# A helical minibinder against a PTS EIIA type-1 domain-containing protein

## The starting interface

The starting design was a 94-residue minibinder directed at a PTS EIIA type-1 domain-containing protein from Actinomycetaceae. Every structure described here, and every gain, loss or tie, was estimated by computation rather than measured.

Target sequence: MRTQVYAPFAGRILLQSQIPDPVFSQGLVGPAFALVPTPSSEFVDVVSPVAGTLTRVMPHAFVVSLGKQTGIMVHLGIDTVKAPEGVFMPVLQQGQQVSAGQTVCRMVPDMLAQVGTSAVSPIVAMGGQFEDVSDTEAQAGQALALLVD

Starting design: SLNRIFSLLFNRLLLSEEVNEETKKEIKEKAEEFLEEVKDEDEEAEELLKKLIELIENFDDDETKDEAQDELFELMDAVRRFAKRERRRRRRRR

Folding the sequences together gives this model.
Amino acid sequence: MRTQVYAPFAGRILLQSQIPDPVFSQGLVGPAFALVPTPSSEFVDVVSPVAGTLTRVMPHAFVVSLGKQTGIMVHLGIDTVKAPEGVFMPVLQQGQQVSAGQTVCRMVPDMLAQVGTSAVSPIVAMGGQFEDVSDTEAQAGQALALLVD
Amino acid sequence: SLNRIFSLLFNRLLLSEEVNEETKKEIKEKAEEFLEEVKDEDEEAEELLKKLIELIENFDDDETKDEAQDELFELMDAVRRFAKRERRRRRRRR
């Protein structure tokens, strides 16, 4: 099965080996690449990269399940789990169905490196692999990769 | 290794709205195997594996499932920090 993956926000693509965190860059949580968000001091939408079920929703991360133990995680920044109020804004809730391109939450890109250690935001394949990962900048909702299970 | 069992736990726990009993048993058994391998050798790894086992057992509890999900992501950060410290130790050893 091949699923089109869309960019959850505007940014520059980094390959897995370039992610500044060994848990992500060494594949300990799965095949990954990352987006570095376009700078902004204002909230921007973070959209779901695929259609599916939001099985986990945290302020800084969410997981969309495609079924058959296949899914994708979007993790906003590095070391951002304990970010204070004002960095992330929830929109959808855990358990909801989501369409590709539907806003899941909002974030302030300029704050990611301040509250965490980096604005680099991993996108992780769970139970599958990425193919055809773009090597350019992307706009929110732009085709970015294929998820293959 | 600890990173392998964490990856298994992480993927299995995150992709389902509920984690079925067969999956919990598989992950718990694997974590207990690793616990015996590191017992008395690596206190930090031992403590982290114990937290993973406790998390698995309580993940679906209606009273604590939201807190257990928060703890999983915090545990991911602890594993991340532990992996970074191990890399630094290896580079400085003589």
């Amino acid at each position: 099965m091949r699923t089109q993956v869309y960019a959850p926000f505007a940014g520059r693509i980094l390959l897995q080996s370039q992610i500044p965190d060994p848990v992500f860059s060494q594949g300990l949580v799965g095949p990954a690449f990352a987006l570095v968000p376009t700078p902004s001091s204002e909230f921007v939408d973070v959209v779901s990269p695929v259609a599916g079920t939001l099985t986990r929703v945290m302020p800084h991360a969410f997981v969309v399940s495609l079924g058959k133990q296949t899914g994708i995680m979007v993790h906003l920044g590095i070391d951002t789990v304990k970010a204070p109020e004002g960095v992330f804004m929830p929109v959808l809730q855990q358990g909801q169905q989501v369409s590709a391109g539907q806003t899941v939450c909002r974030m302030v890109p300029d704050m990611l490196a301040q509250v965490g250690t980096s604005a680099v935001s991993p996108i992780v394949a769970m139970g599958g692999q990425f193919e055809d990962v773009s090597d350019t900048e992307a706009q929110a909702g732009q085709a970015l990769a294929l998820l293959v299970d | 290794s600890l990173n392998r069992i964490f990856s298994l736990l992480f993927n299995r726990l995150l992709l389902s709205e509920e984690v079925n009993e067969e999956t919990k048993k598989e992950i718990k058994e694997k974590a207990e195997e690793f616990l015996e391998e590191v017992k008395d050798e690596d206190e930090e790894a031992e403590e982290l594996l114990k937290k993973l086992i406790e998390l698995i057992e309580n993940f679906d509890d209606d009273e604590t499932k939201d807190e257990a999900q928060d703890e999983l992501f915090e545990l991911m950060d602890a594993v991340r920090r532990f992996a970074k410290r191990e890399r630094r130790r290896r580079r400085r050893r003589r």

The binder met the target mainly through helices 1 and 4. Helix 1 ran from the target's L28 loop to a surface formed by strand residues R56, V63 and M126. Helix 4 crossed target R56, M58 and M73 and reached the acidic D21 and D79. Each trial modified the current lead and was compared with it.

## Around the target's L28 loop

Trial 1 combined S7→A and A83→L. Binder S7, in helix 1, had hydrogen-bonded to the backbone of target L28, while A83, in helix 4, had no stable contact. The variant ranked better and became the current lead. A7 bonded to L28 through its backbone, and L83 lay against target P22, V23 and L28. Covering that nonpolar patch plausibly helped, although neither change was tested alone.

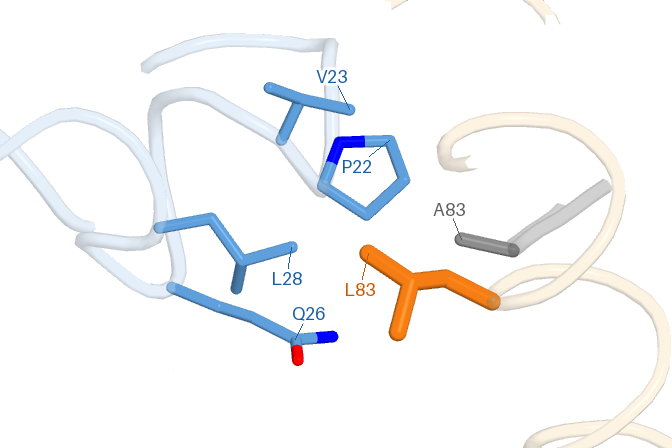
A83→L beside target P22, V23, Q26 and L28, with the old side chain gray, the new one orange and target residues blue. Only one of the repeated predictions is pictured each time, with dashes for its possible hydrogen bonds; the discussion ignores those that don't recur across predictions.

In trial 2, helix 1 received N3→Y and F6→V. Binder N3 had touched target L28 and bonded to the Q26 backbone, and F6 had rested on L28 and V29. This pair ranked worse. Y3 only grazed L28, V6 made no lasting contact, and binder D66 lost its salt bridge to target R56. A looser hold on the loop may have been responsible, but the blame could not be divided.

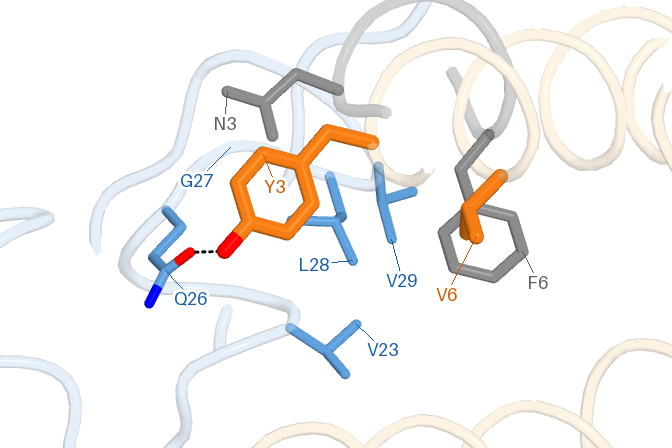
N3→Y and F6→V near target Q26, G27, L28 and V29.

Trial 3 made E17→M in the loop after helix 1, where the glutamate had only brushed target S65. The result ranked worse than the current lead. M17 reached target T55, Q94 and G95, but binder N3, F6 and F10 lost contacts with Q26, V29 and M73, respectively. The new packing may have come at the expense of how helix 1 sat.

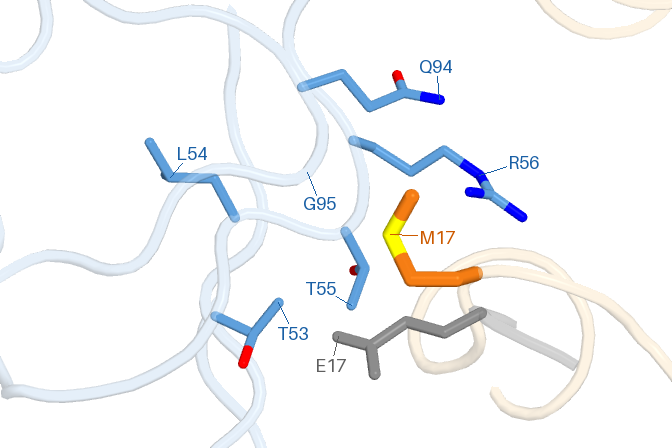
E17→M near target T55, Q94 and G95, with the old binder superposed on the new pose.

Trial 4 introduced A7→D at the binder residue whose backbone bonded to target L28. The ranking was essentially unchanged, and A7 was retained. Aspartate preserved the bond, as might be expected of an interaction that needs no side chain.

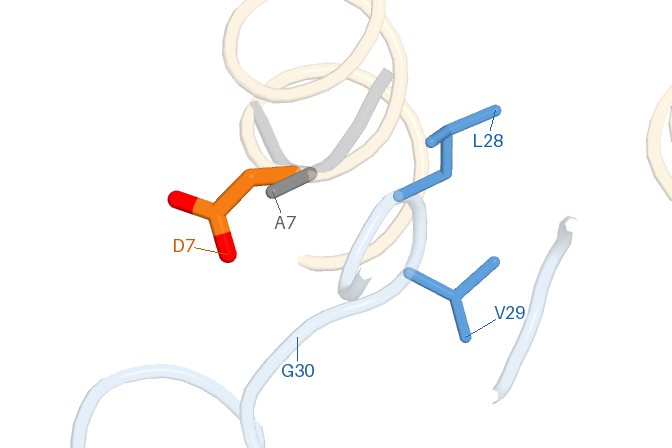
A7→D beside target L28, V29 and G30.

## Target R56 and the ends of helix 1

Trial 5 paired F6→S with D66→N. Binder F6 had covered target L28 and V29, while D66, in helix 4, had formed a salt bridge with R56 and a hydrogen bond with Q94. The design ranked far better and took over as the current lead. S6 touched L28 and bonded to its backbone. N66 kept the Q94 bond, lay against R56 and hydrogen-bonded to it, including through the backbone. A neutral amide, able to both donate and accept hydrogen bonds, may have fitted this site more closely, and a small residue at 6 may have eased the approach to the loop. Their separate contributions were not resolved.

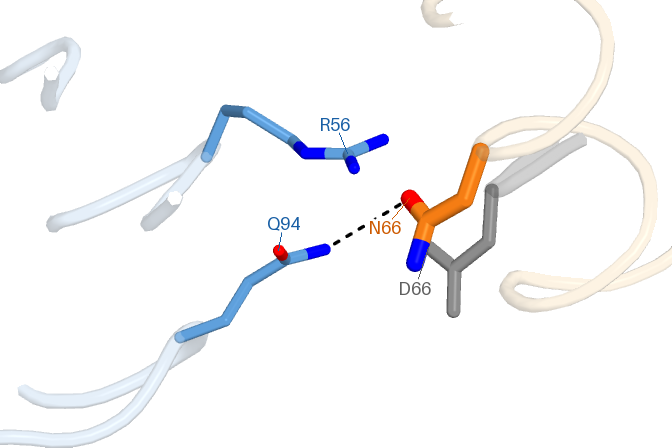
D66→N with target R56 and Q94.

L14→F was the only change in trial 6. The leucine, late in helix 1, had contacted target R56 and M126 and made a backbone hydrogen bond to T55. Phenylalanine ranked better and was carried forward. The T55 bond disappeared, but the ring reached V63 as well as R56 and M126, and binder N11 gained a bond to target Q69. The broader side chain probably filled this largely nonpolar surface more completely.

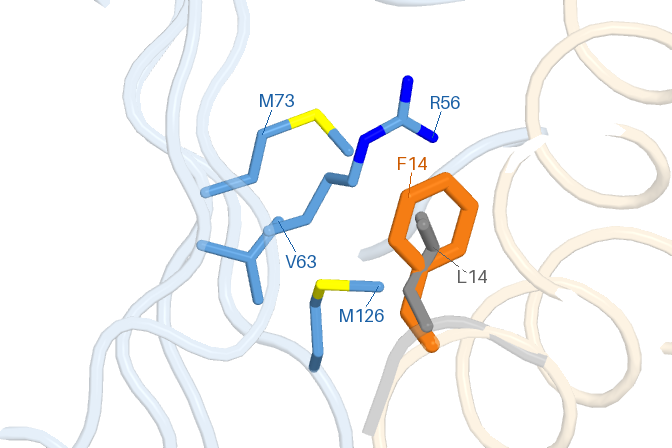
L14→F among target R56, V63, M73 and M126.

Trial 7 tested N3→A, removing the amide that bonded to the target's Q26 backbone beside L28. It ranked about the same, so N3 stayed. Alanine still touched L28, suggesting that the lost bond at the tip of the helix contributed little.

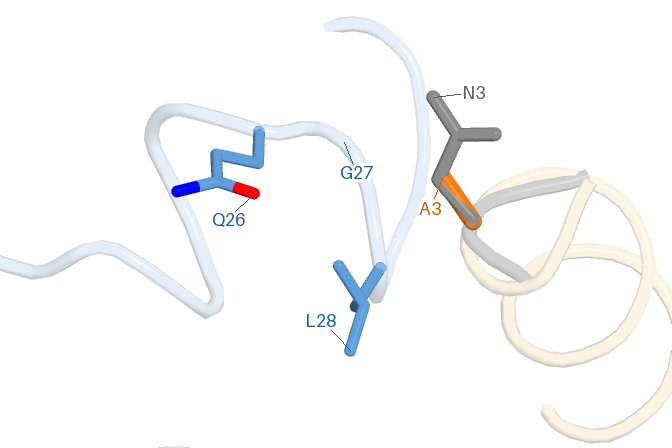
N3→A next to target Q26, G27 and L28.

## Helix 4 and accompanying positions in helix 1

Trial 8 placed R87→E and R92→G in the arginine-rich end of helix 4, where neither residue had a persistent target contact. The variant ranked level with the current lead and was not adopted. The replacements also stayed clear of the target, which probably explained why even a charge reversal was tolerated.

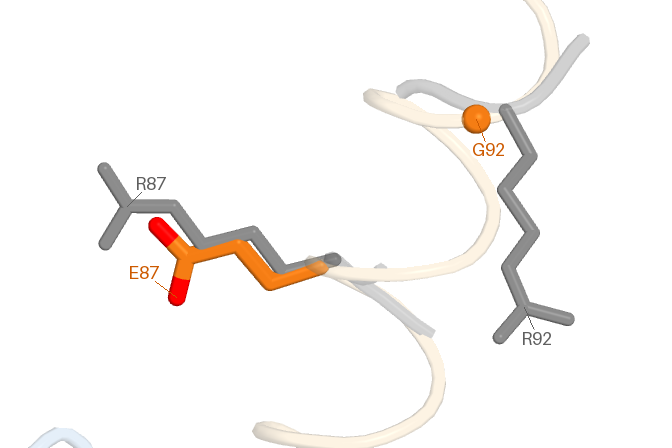
R87→E and R92→G, with no target residue near enough to be shown.

Trial 9 joined L15→F to R80→H. Binder L15 had nestled against target S65, Q69, T70, G71 and M126. R80, in helix 4, had lain along D21, P22 and V23 and formed salt bridges with D21 and D79. Together the changes ranked worse. F15 added V63 to the leucine's partners, but H80 touched only D21, without either salt bridge. Histidine is shorter and usually uncharged, making it the likelier cause, though a cost from F15 could not be excluded.

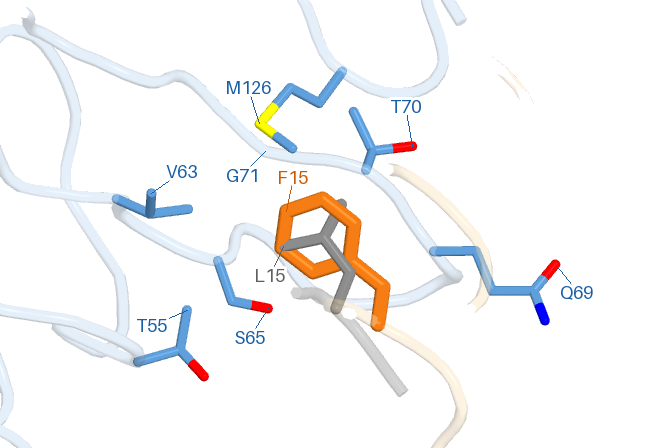
L15→F with target V63, S65, Q69, T70, G71 and M126.

In trial 10, N3→A was combined with Q69→T. Binder N3 had contacted target Q26 and L28, and binder Q69, in helix 4, had hydrogen-bonded to target R56. This design ranked far worse. A3 only skimmed the loop, T69 met target M58 instead of R56, and binder N66 lost its packing and backbone bond with R56. Because N3→A alone had been neutral, the evidence pointed to Q69→T. Threonine was probably too short to sustain the polar network around R56.

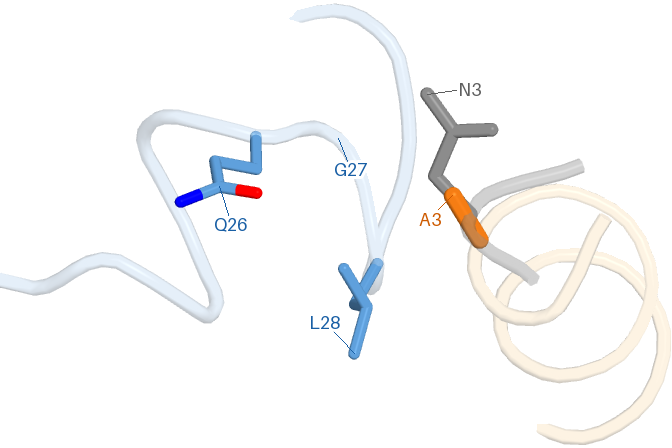
N3→A, one of the trial's changes, near target Q26, G27 and L28.

## The edges of the interface

Trial 11 coupled N3→A with I5→V. Binder N3 had engaged target Q26 and L28, whereas I5 had no regular partner on the target. No appreciable difference in rank followed, and the current lead stood. A3 made only glancing contact and V5 none that persisted, consistent with both positions being peripheral.

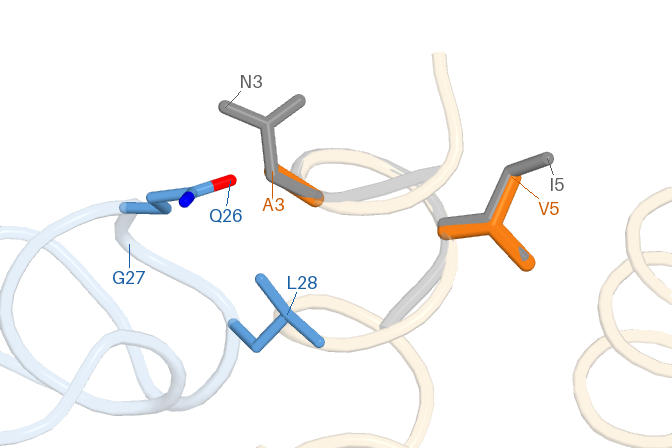
N3→A and I5→V near target Q26, G27 and L28.

Trial 12 applied E17→M and V79→M. Binder E17 had lightly touched target S65 and G67, and binder V79, in helix 4, had just reached L28. The pair ranked much like the current lead and was set aside. M17 settled on T55 and M79 on L28, yet the added packing brought no net benefit. Whether M79 offset a cost from M17, or the current lead simply tolerated M17 better than its predecessor, was unclear.

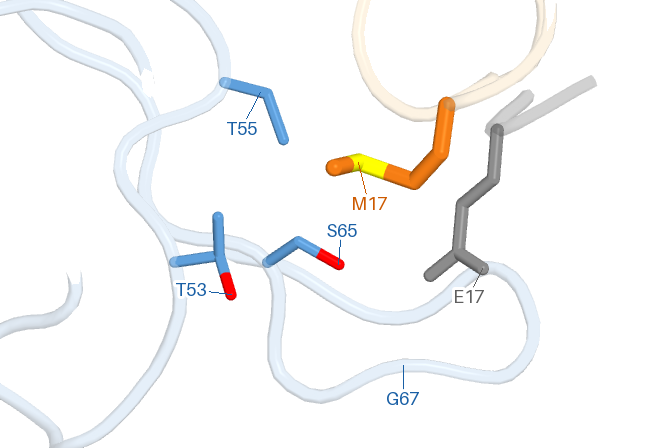
E17→M near target T53, T55, S65 and G67.

Trial 13 made S6→A, where the binder's serine had touched target L28 and bonded to its backbone. Alanine ranked neither better nor worse, and serine was kept. The packing survived without the hydrogen bond, suggesting that the hydroxyl was dispensable and had not driven the gain in trial 5.

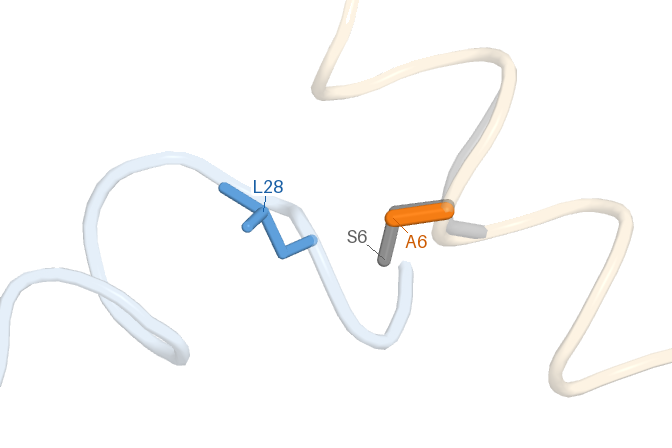
S6→A against target L28.

## The acidic patch and the strand surface

Trial 14 brought together N3→T and R80→Y. Binder N3 had contacted target Q26 and L28, while R80 had paired with D21 and D79 and lain across P22 and V23. The combination ranked far worse. T3 touched G27 and L28, but Y80 retained only P22, and binder F73 lost contact with target M58. As with histidine, loss of the positive charge was the likely problem, although N3→T was never tested separately.

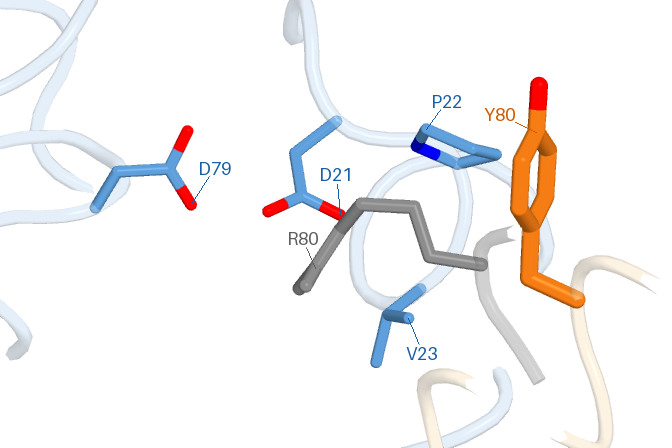
R80→Y near target D21, P22, V23 and D79.

Trial 15 comprised F14→N and N66→S. Binder F14 had covered target R56, V63 and M126, and N66 had engaged R56 and Q94. Relative to the current lead, it ranked far worse. The complex could not be modelled with confidence, so no new contacts could be assigned. Removing a nonpolar ring and shortening a polar partner may have undermined the R56 site from both helices at once.

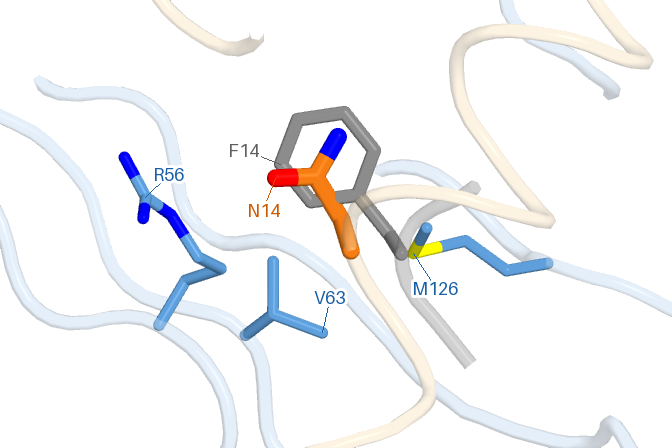
F14→N with target R56, V63 and M126.

Trial 16 used N11→M and R80→K. Binder N11, in helix 1, had hydrogen-bonded to target Q69, including its backbone, and R80 had bridged D21 and D79. The variant ranked on a par with the current lead and did not replace it. M11 traded the hydrogen bonds for packing against target Q69 and M126. K80 preserved both salt bridges and the contacts with P22 and V23, supporting the inference that a long, positive side chain suited this position.

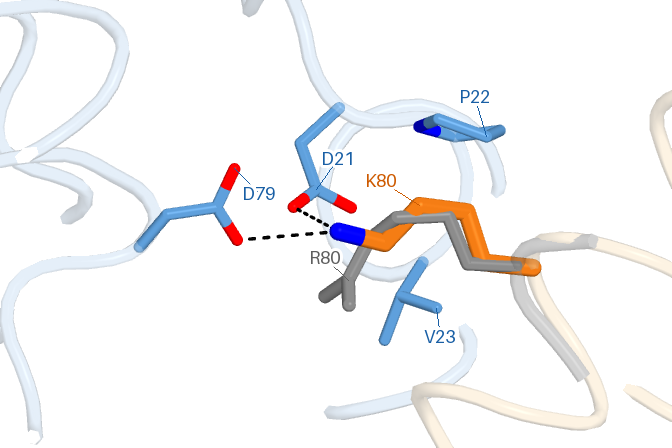
R80→K beside target D21, P22, V23 and D79.

## The interface as a whole

The best design overall came from trial 6 and carried F6→S, S7→A, L14→F, D66→N and A83→L. It ranked far better than the starting design, and its interface was predicted with confidence.

Final design: SLNRISALLFNRLFLSEEVNEETKKEIKEKAEEFLEEVKDEDEEAEELLKKLIELIENFDDDETKNEAQDELFELMDAVRRFLKRERRRRRRRR

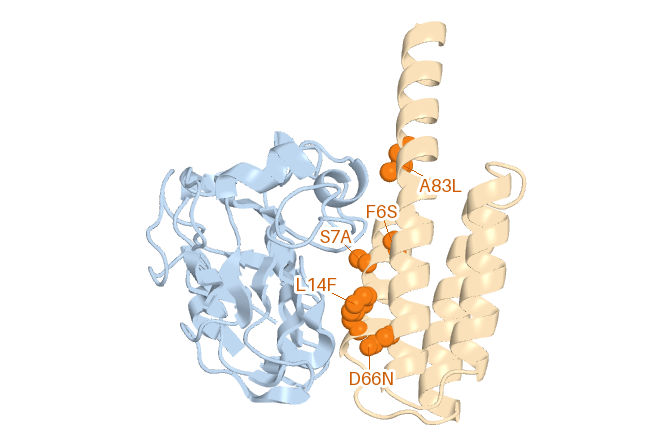
The final complex, with the target pale blue, the binder pale orange and side chains that differ from the start shown as orange spheres.

The predictions favored nonpolar coverage of two target surfaces: binder F14 and L15 around V63 and M126, and L83 against P22 and L28. Binder F10, F73 and M76 also packed in the interface but were never varied. At target R56, the preferred arrangement used the amides of binder N66 and Q69, alongside a salt bridge from D70. Target D21 and D79 appeared to call for arginine or lysine at binder position 80, and the L28 loop accepted serine or alanine at position 6.

Binder positions 5, 7, 11, 87 and 92 tolerated the replacements tried, as did position 3 with alanine, while methionine at 17 offered no advantage. The predictions argued against threonine at 69, histidine or tyrosine at 80, Y3 together with V6, and N14 together with S66, with the caution that all of these were tested in paired changes.